Target, the chemotaxis protein CheW from a Clostridiales bacterium (possibly one domain of it): MDNVNQFIVFKVGREEYAIPILKVNEIIRLKGIEITKVPNTQKYITGIINLRGEVIPVLDMRLRFHMPQKPLDDDHRIIIVTVKDKTIGFLVDSVSEVAHIAEEDISDPPEEIYDINTKYIVGVAKHKDRIFIIIDIDLIVEDRPEPELL

Starting binder, a nanobody of 124 residues: QVQLQESGGGLVQAGGSLKLSCTASGLTSRIYSLGWFRQIARKKREFVASIRTIDGKTNYLDSVKGRFIISRDDAKNTLYLQMNSLKPEDTAVYYCAAKRGLLLNGPNSKVDYWGQGTQVTVSS

The predicted pose of the binder on its target:
Amino acid sequence: MDNVNQFIVFKVGREEYAIPILKVNEIIRLKGIEITKVPNTQKYITGIINLRGEVIPVLDMRLRFHMPQKPLDDDHRIIIVTVKDKTIGFLVDSVSEVAHIAEEDISDPPEEIYDINTKYIVGVAKHKDRIFIIIDIDLIVEDRPEPELL
Amino acid sequence: QVQLQESGGGLVQAGGSLKLSCTASGLTSRIYSLGWFRQIARKKREFVASIRTIDGKTNYLDSVKGRFIISRDDAKNTLYLQMNSLKPEDTAVYYCAAKRGLLLNGPNSKVDYWGQGTQVTVSS
């Protein structure tokens, strides 16, 4: 039970984001790994990698968040997550820490950001003078579905 | 529209048990937290229990911890509250609640959807 409120904290651009540690299969470094570019790929996919014989698409989180790409460096990480039956790698600028965040430090996103472009945001955490944007990583890979009438 | 409907309330003797159910329909957005509130007085609802859908974490009001068990059945869109060792002070209208955010009961959080409530009466 100790890891129930634990989050992997990572950076994309100037902001820090968090996902539950239980959603993460592993985190890999780019050293010794080549991202093979594939033409005409799905939105935000920057390429593929071979991880122990498995071909895994890599989604660039900067592109997903509409930020300019950054030249790859030693701080970049690929966060491996399984969404449904697909394994996806998420390229992030860095992985900061595993944070244990008390529930009183988690709040709702501002109501202004409950829109179709940010529905993957599920909370905001304060931790040691830092703010983390808590996201549903499963929704990051999905195209926006048409809204159903309420 | 999202609709939450509670069932399973009733009259029970102290020390007894009840199991509340809440079914959801009309879901058009992903729900990240579900739970139960109760109103012992008409003016104040208090948090009872919650479960987060993203990781299954549960939280309980201190006075019900160890006696109440929250659970859910995703296939049926059904939330449960097993209430054991009931006391007269547990008498209340119990409300199902759902939220599109991570925490159902936090200092900066607000419930998105409420059920209509089901009465639980515990006699001495």

The site on the target combined strand residues (Phe7, Pro20, Val122, Gly123, Ile134), helix residues (Leu22, Lys23, Glu103, Asp138, Leu139) and loop residues (Asn3, Val4, Asn5, Ile106, Asp108, Asp136). Chemically, it was a mixture of greasy side chains, amides and charged groups, most of the latter acidic. Residues are numbered sequentially along each chain, with no antibody numbering scheme.

All structures and binding effects here came from computation, and none was measured. Each design was made from the best one so far, called the parent, and compared with it. The first parent was the starting nanobody, which could not be placed on the target with confidence.

## Design 1: positions 55 and 100

Once aspartate 55 was changed to valine in CDR2 and arginine 100 to phenylalanine in CDR3, the predicted interaction with the target was undermined. Each edit traded a charge for a hydrophobic group, which can help if the new side chain finds a nonpolar surface to cover. Neither this design nor its parent had a reliable pose, so contacts could not explain the decline, and neither edit could be blamed alone. Both were dropped.

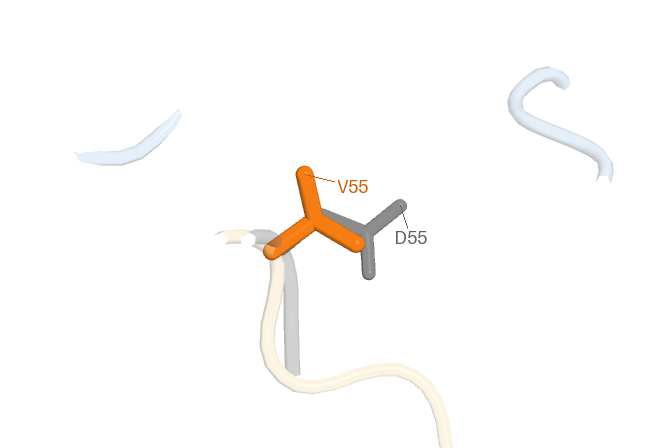
Aspartate 55 to valine, with the old binder laid onto the new pose, the old side chain gray and the new one orange; target residues are blue in the close-ups, but none was near enough to draw here. Each close-up shows one of several predicted models, with close polar atoms joined by dashes; a bond that most other predictions lack is treated as absent in the text.

## Design 2: positions 102 and 109

This design carried leucine 102 to valine and serine 109 to alanine, both in CDR3, and was predicted to bind less readily. The first edit shortened a hydrophobic side chain, and the second removed a hydroxyl. The binder's placement remained uncertain, leaving no structural explanation and no way to separate the edits. The parent was kept.

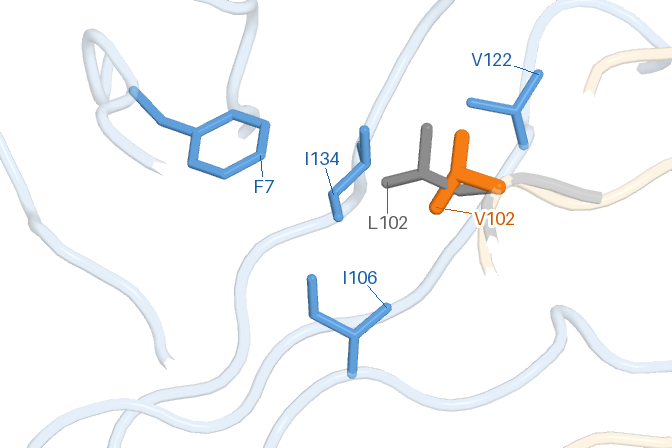
Leucine 102 to valine, shown with the target's Phe7, Ile106, Val122 and Ile134.

## Design 3: position 32

For predicted binding, tyrosine 32 to leucine in CDR1 was harmful. Leucine retained hydrophobic bulk but gave up the flat ring and its hydrogen-bonding hydroxyl. Either might have mattered, but without a trustworthy pose before or after, no particular contact could be implicated. Tyr32 stayed.

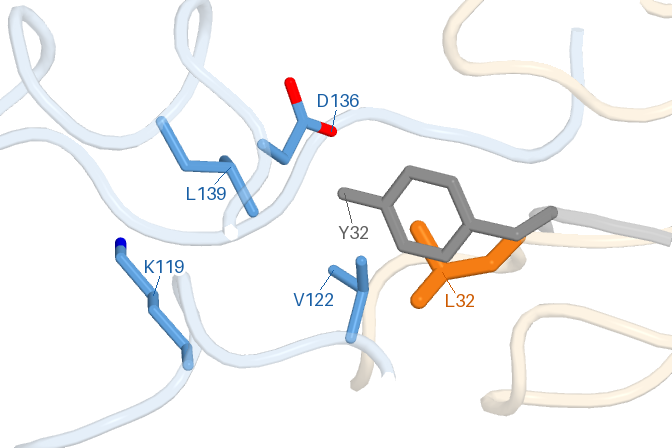
Tyrosine 32 to leucine, shown with the target's Lys119, Val122, Asp136 and Leu139.

## Design 4: position 57

With lysine 57 changed to tyrosine in CDR2, the modelled interaction was greatly strengthened. The binder now adopted a well-defined pose, in which Tyr57 lay against the target's Val4, Asn5 and Glu103.

Lysine might seem the natural partner for a site containing glutamate, but it is flexible and costly to strip of water. Tyrosine offers a broad, rigid face that can rest on both nonpolar and polar side chains, and this probably helped the binder settle. This design became the parent.

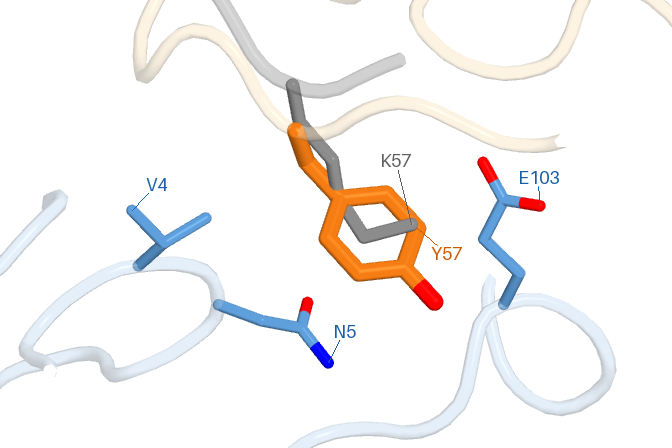
Lysine 57 to tyrosine, shown with the target's Val4, Asn5 and Glu103.

## Design 5: position 99

The edit was lysine 99 to glycine in CDR3, and the binder was then expected to bind less readily. Lys99 had formed a salt bridge with the target's Asp108, whereas glycine made no lasting contact.

The pose also shifted. In CDR2, Asp55 reached the target's Pro20, while Tyr57 added contact with Asn3 and a hydrogen bond to Glu103. In CDR1, however, Arg30 lost its salt bridges to the target's Asp136 and Asp138 and its contact with Leu139. The lost charge pairs apparently outweighed the gains, and the edit was discarded.

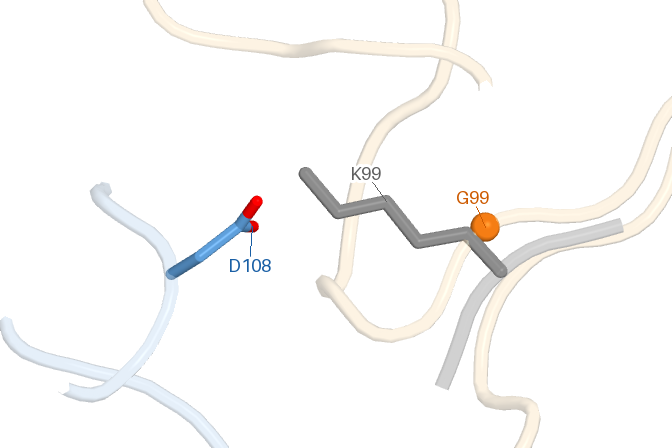
Lysine 99 to glycine, shown with the target's Asp108.

## Design 6: position 101

Glycine 101 to asparagine in CDR3 was very harmful to predicted binding. Gly101 had only grazed the target's Asp108 and Val122, yet with asparagine the complex no longer had a dependable pose. Glycine fits tight spaces and permits backbone angles that other residues resist, and either property could have mattered here. The parent was retained.

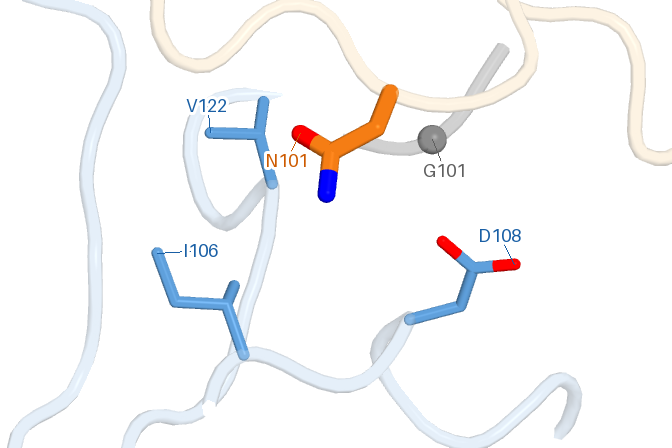
Glycine 101 to asparagine, shown with the target's Ile106, Asp108 and Val122.

## Design 7: position 32

Once tyrosine 32 was changed to arginine, the computed interaction was severely undermined. In the parent, Tyr32 rested against the target's Val122 and Asp136 and formed a hydrogen bond to that aspartate. With arginine, the binder could no longer be placed reliably. A positive charge near an acid looked attractive, but it probably could not replace a ring that also fitted the neighbouring valine. The edit was not kept.

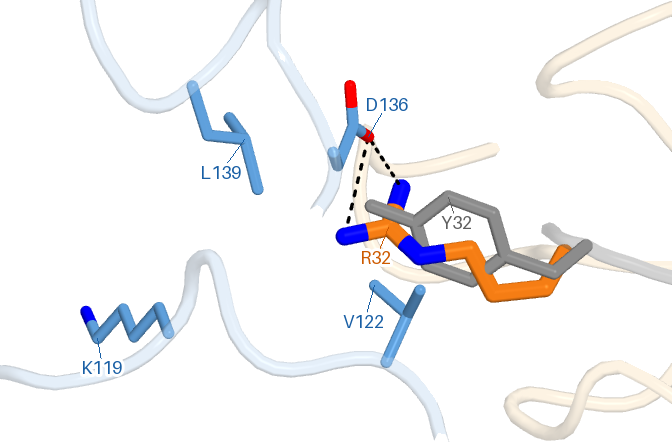
Tyrosine 32 to arginine, shown with the target's Lys119, Val122, Asp136 and Leu139.

## Design 8: positions 33 and 99

Carrying serine 33 to alanine in CDR1 and lysine 99 to arginine in CDR3, the binder was predicted to bind far more readily. Position 33 had no persistent target contact before or after. Arg99 preserved the salt bridge to the target's Asp108.

CDR2 also adjusted. Asp55 gave up a hydrogen bond to the backbone of the target's Asn5 and met Pro20, Tyr57 reached the target's Asn3, and Thr58 gained a backbone hydrogen bond to Asn3. Arginine's flat guanidinium group pairs well with a carboxylate, while alanine might have altered packing within the binder. Because the edits came together, neither could take the credit, and both passed into the new parent.

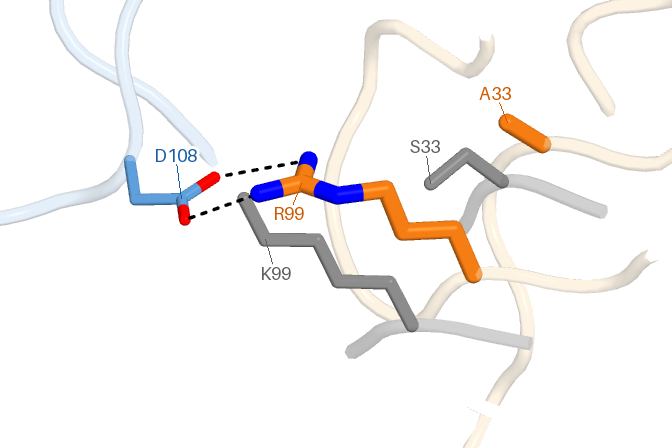
Lysine 99 to arginine and serine 33 to alanine, shown with the target's Asp108.

## Design 9: position 101

For binding to the target, glycine 101 to proline was computed to be very harmful. The glycine had just brushed the target's Asp108, and replacing it again left the pose unresolved. Proline and asparagine differ greatly, so their shared result suggested a need for glycine's small size or backbone freedom. Gly101 was kept.

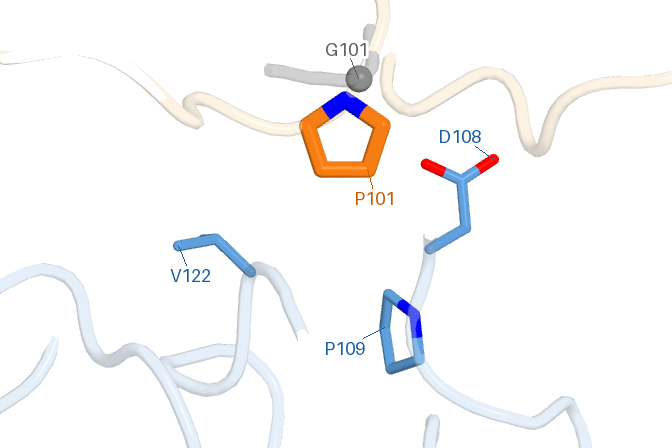
Glycine 101 to proline, shown with the target's Asp108, Pro109 and Val122.

## Design 10: position 103

After leucine 103 was changed to valine in CDR3, the predicted interaction was strengthened. The binder's Leu103 had leaned on the target's Glu103, which happens to share its number. Valine kept that contact and also met the target's Ile106. The shorter side chain, branched close to the backbone, may have fitted more snugly beside the isoleucine. This design became the parent.

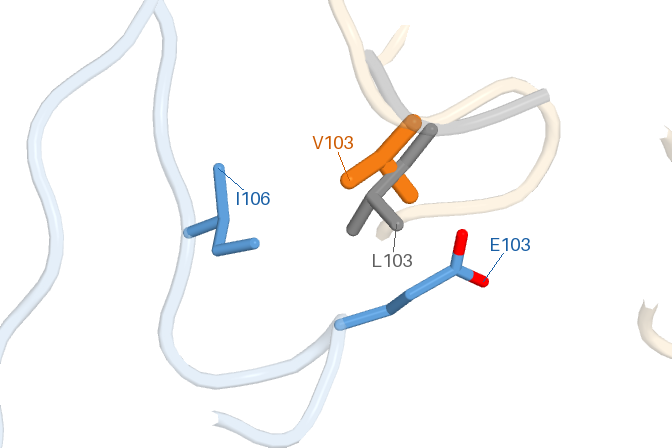
The binder's leucine 103 to valine, shown with the target's Glu103 and Ile106.

## Design 11: position 57

With the edit tyrosine 57 to isoleucine, the binder was expected to bind far less readily. Tyrosine had spanned the target's Asn3, Val4, Asn5 and Glu103, but isoleucine touched only Val4. Nearby, the binder's Arg52 lost contact with the target's Phe7, and Thr58 lost its hydrogen bonding to Asn3. Hydrophobicity alone seemed insufficient, and the ring's breadth probably supported neighbouring CDR2 contacts too. Tyr57 stayed.

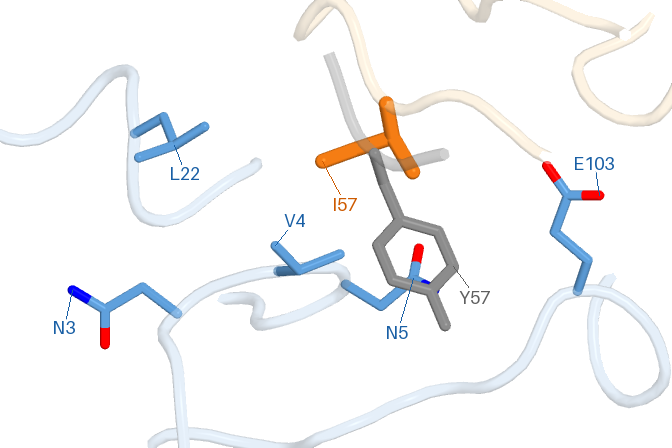
Tyrosine 57 to isoleucine, shown with the target's Asn3, Val4, Asn5, Leu22 and Glu103.

## Design 12: position 57

Tyrosine 57 to proline was very harmful to modelled binding. Like isoleucine, proline kept only the contact with the target's Val4, while the binder's Arg52 again left Phe7 and Thr58 let go of Asn3. Proline also restricts the backbone, but the matching losses pointed to the missing aromatic side chain as the likelier cause. The edit was dropped.

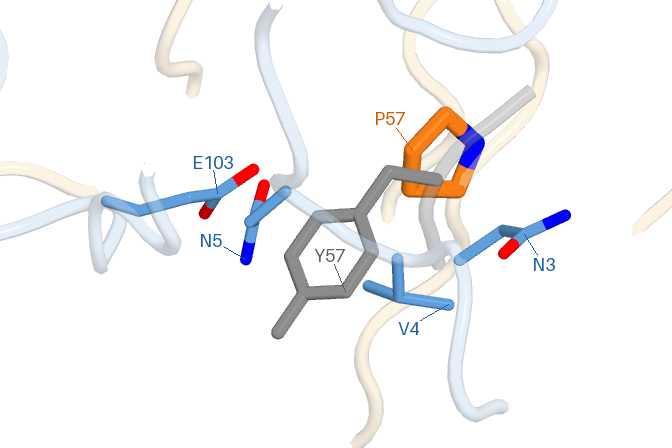
Tyrosine 57 to proline, shown with the target's Asn3, Val4, Asn5 and Glu103.

## Design 13: position 32

When tyrosine 32 to arginine was made in the current parent, the predicted interaction was undermined. This time a pose survived. Arg32 remained against the target's Val122 and replaced tyrosine's hydrogen bond to Asp136 with a salt bridge.

However, the binder shifted, and its Arg30 came away from the target's Asp136, Asp138 and Leu139. The arginines may have competed for the same acidic patch, so that the new salt bridge came at the expense of existing ones. Tyr32 was retained.

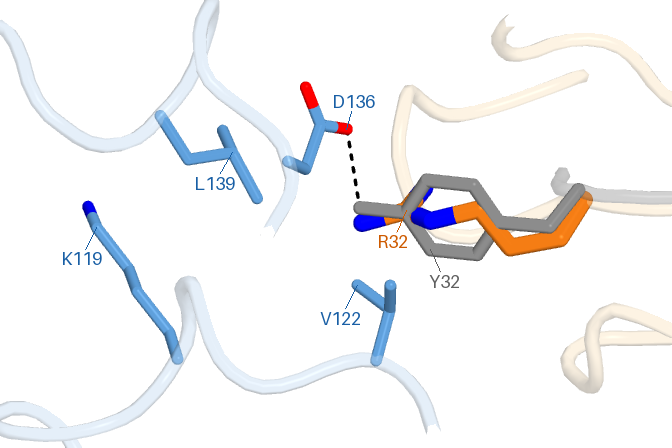
Tyrosine 32 to arginine, shown with the target's Lys119, Val122, Asp136 and Leu139.

## Design 14: positions 55 and 58

This design combined aspartate 55 to tryptophan with threonine 58 to asparagine, both in CDR2, and was predicted to bind far less readily. Trp55 kept the contact with the target's Pro20 and extended to Ile134, Ile135 and Asp136. Asn58 made no stable contact, forfeiting threonine's hydrogen bonding to the target's Asn3.

The pose moved as well, and the binder's Arg30 exchanged the target's Asp136, Asp138 and Leu139 for Tyr114. The bulky tryptophan may have displaced the binder, or losing Thr58 may have loosened it; the paired edits left this undecided. Neither was carried forward.

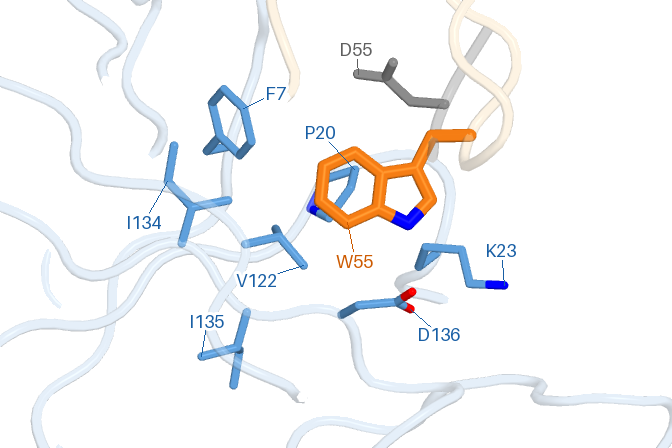
Aspartate 55 to tryptophan, shown with the target's Phe7, Pro20, Lys23, Val122, Ile134, Ile135 and Asp136.

## Design 15: position 54

For predicted binding, isoleucine 54 to valine in CDR2 was harmful. Both side chains sat against the target's Pro20, so the contacts did not explain the difference. Valine is one carbon smaller and may have covered the nonpolar surface less completely. The parent was kept.

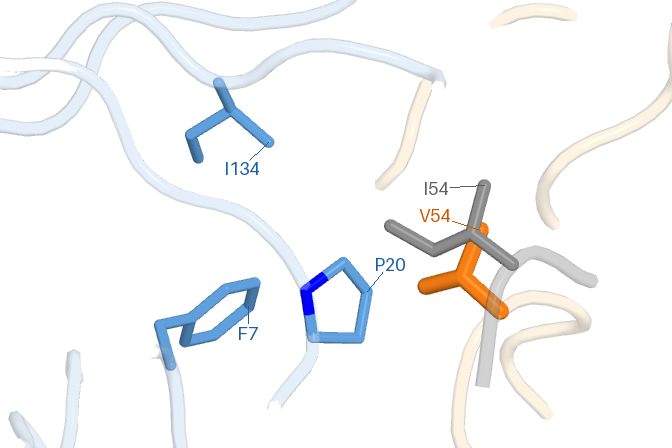
Isoleucine 54 to valine, shown with the target's Phe7, Pro20 and Ile134.

## What the predictions favored

The best overall was design 10, which carried serine 33 to alanine, lysine 57 to tyrosine, lysine 99 to arginine and leucine 103 to valine. It had a confidently modelled interface and was predicted to bind far better than the starting nanobody.

Its sequence: QVQLQESGGGLVQAGGSLKLSCTASGLTSRIYALGWFRQIARKKREFVASIRTIDGYTNYLDSVKGRFIISRDDAKNTLYLQMNSLKPEDTAVYYCAARRGLVLNGPNSKVDYWGQGTQVTVSS

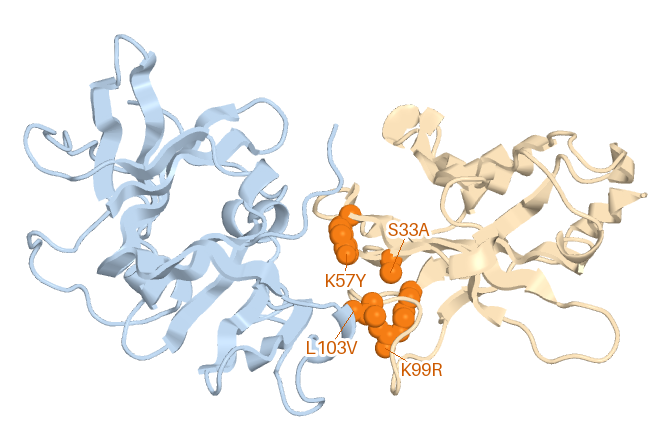
The whole final complex, with the target pale blue, the binder pale orange and the side chains that differ from the start as orange spheres.

The predictions favored a broad aromatic side chain at binder position 57, with tyrosine covering the target's Asn3, Val4, Asn5 and Glu103. Polar CDR2 residues surrounded it: Thr58 hydrogen-bonded to Asn3, Asn59 hydrogen-bonded to Glu103, and Arg52 joined Asn5, Phe7 and Glu103. The binder's Ile54 and Asp55 lay against the target's Pro20, and isoleucine was preferred to valine at 54.

In CDR3, the predictions favored a positive charge at 99 facing the target's Asp108, glycine at 101, and a compact valine at 103 beside the target's Ile106. The binder's Leu102 covered the hydrophobic patch of Ile106, Val122 and Ile134, although it was never varied alone. In CDR1, they favored tyrosine at 32 against the target's Val122 and Asp136, alongside Arg30 paired with Asp136 and Asp138. Arg30 was never edited, but each design whose shifted pose broke those salt bridges was predicted to bind less well.

The edits to avoid, by these predictions, were smaller nonaromatic residues at 57, leucine or arginine at 32, asparagine or proline at 101, and removal of the side chain at 99. Added bulk or charge was worth considering only if the rest of the interface stayed in place.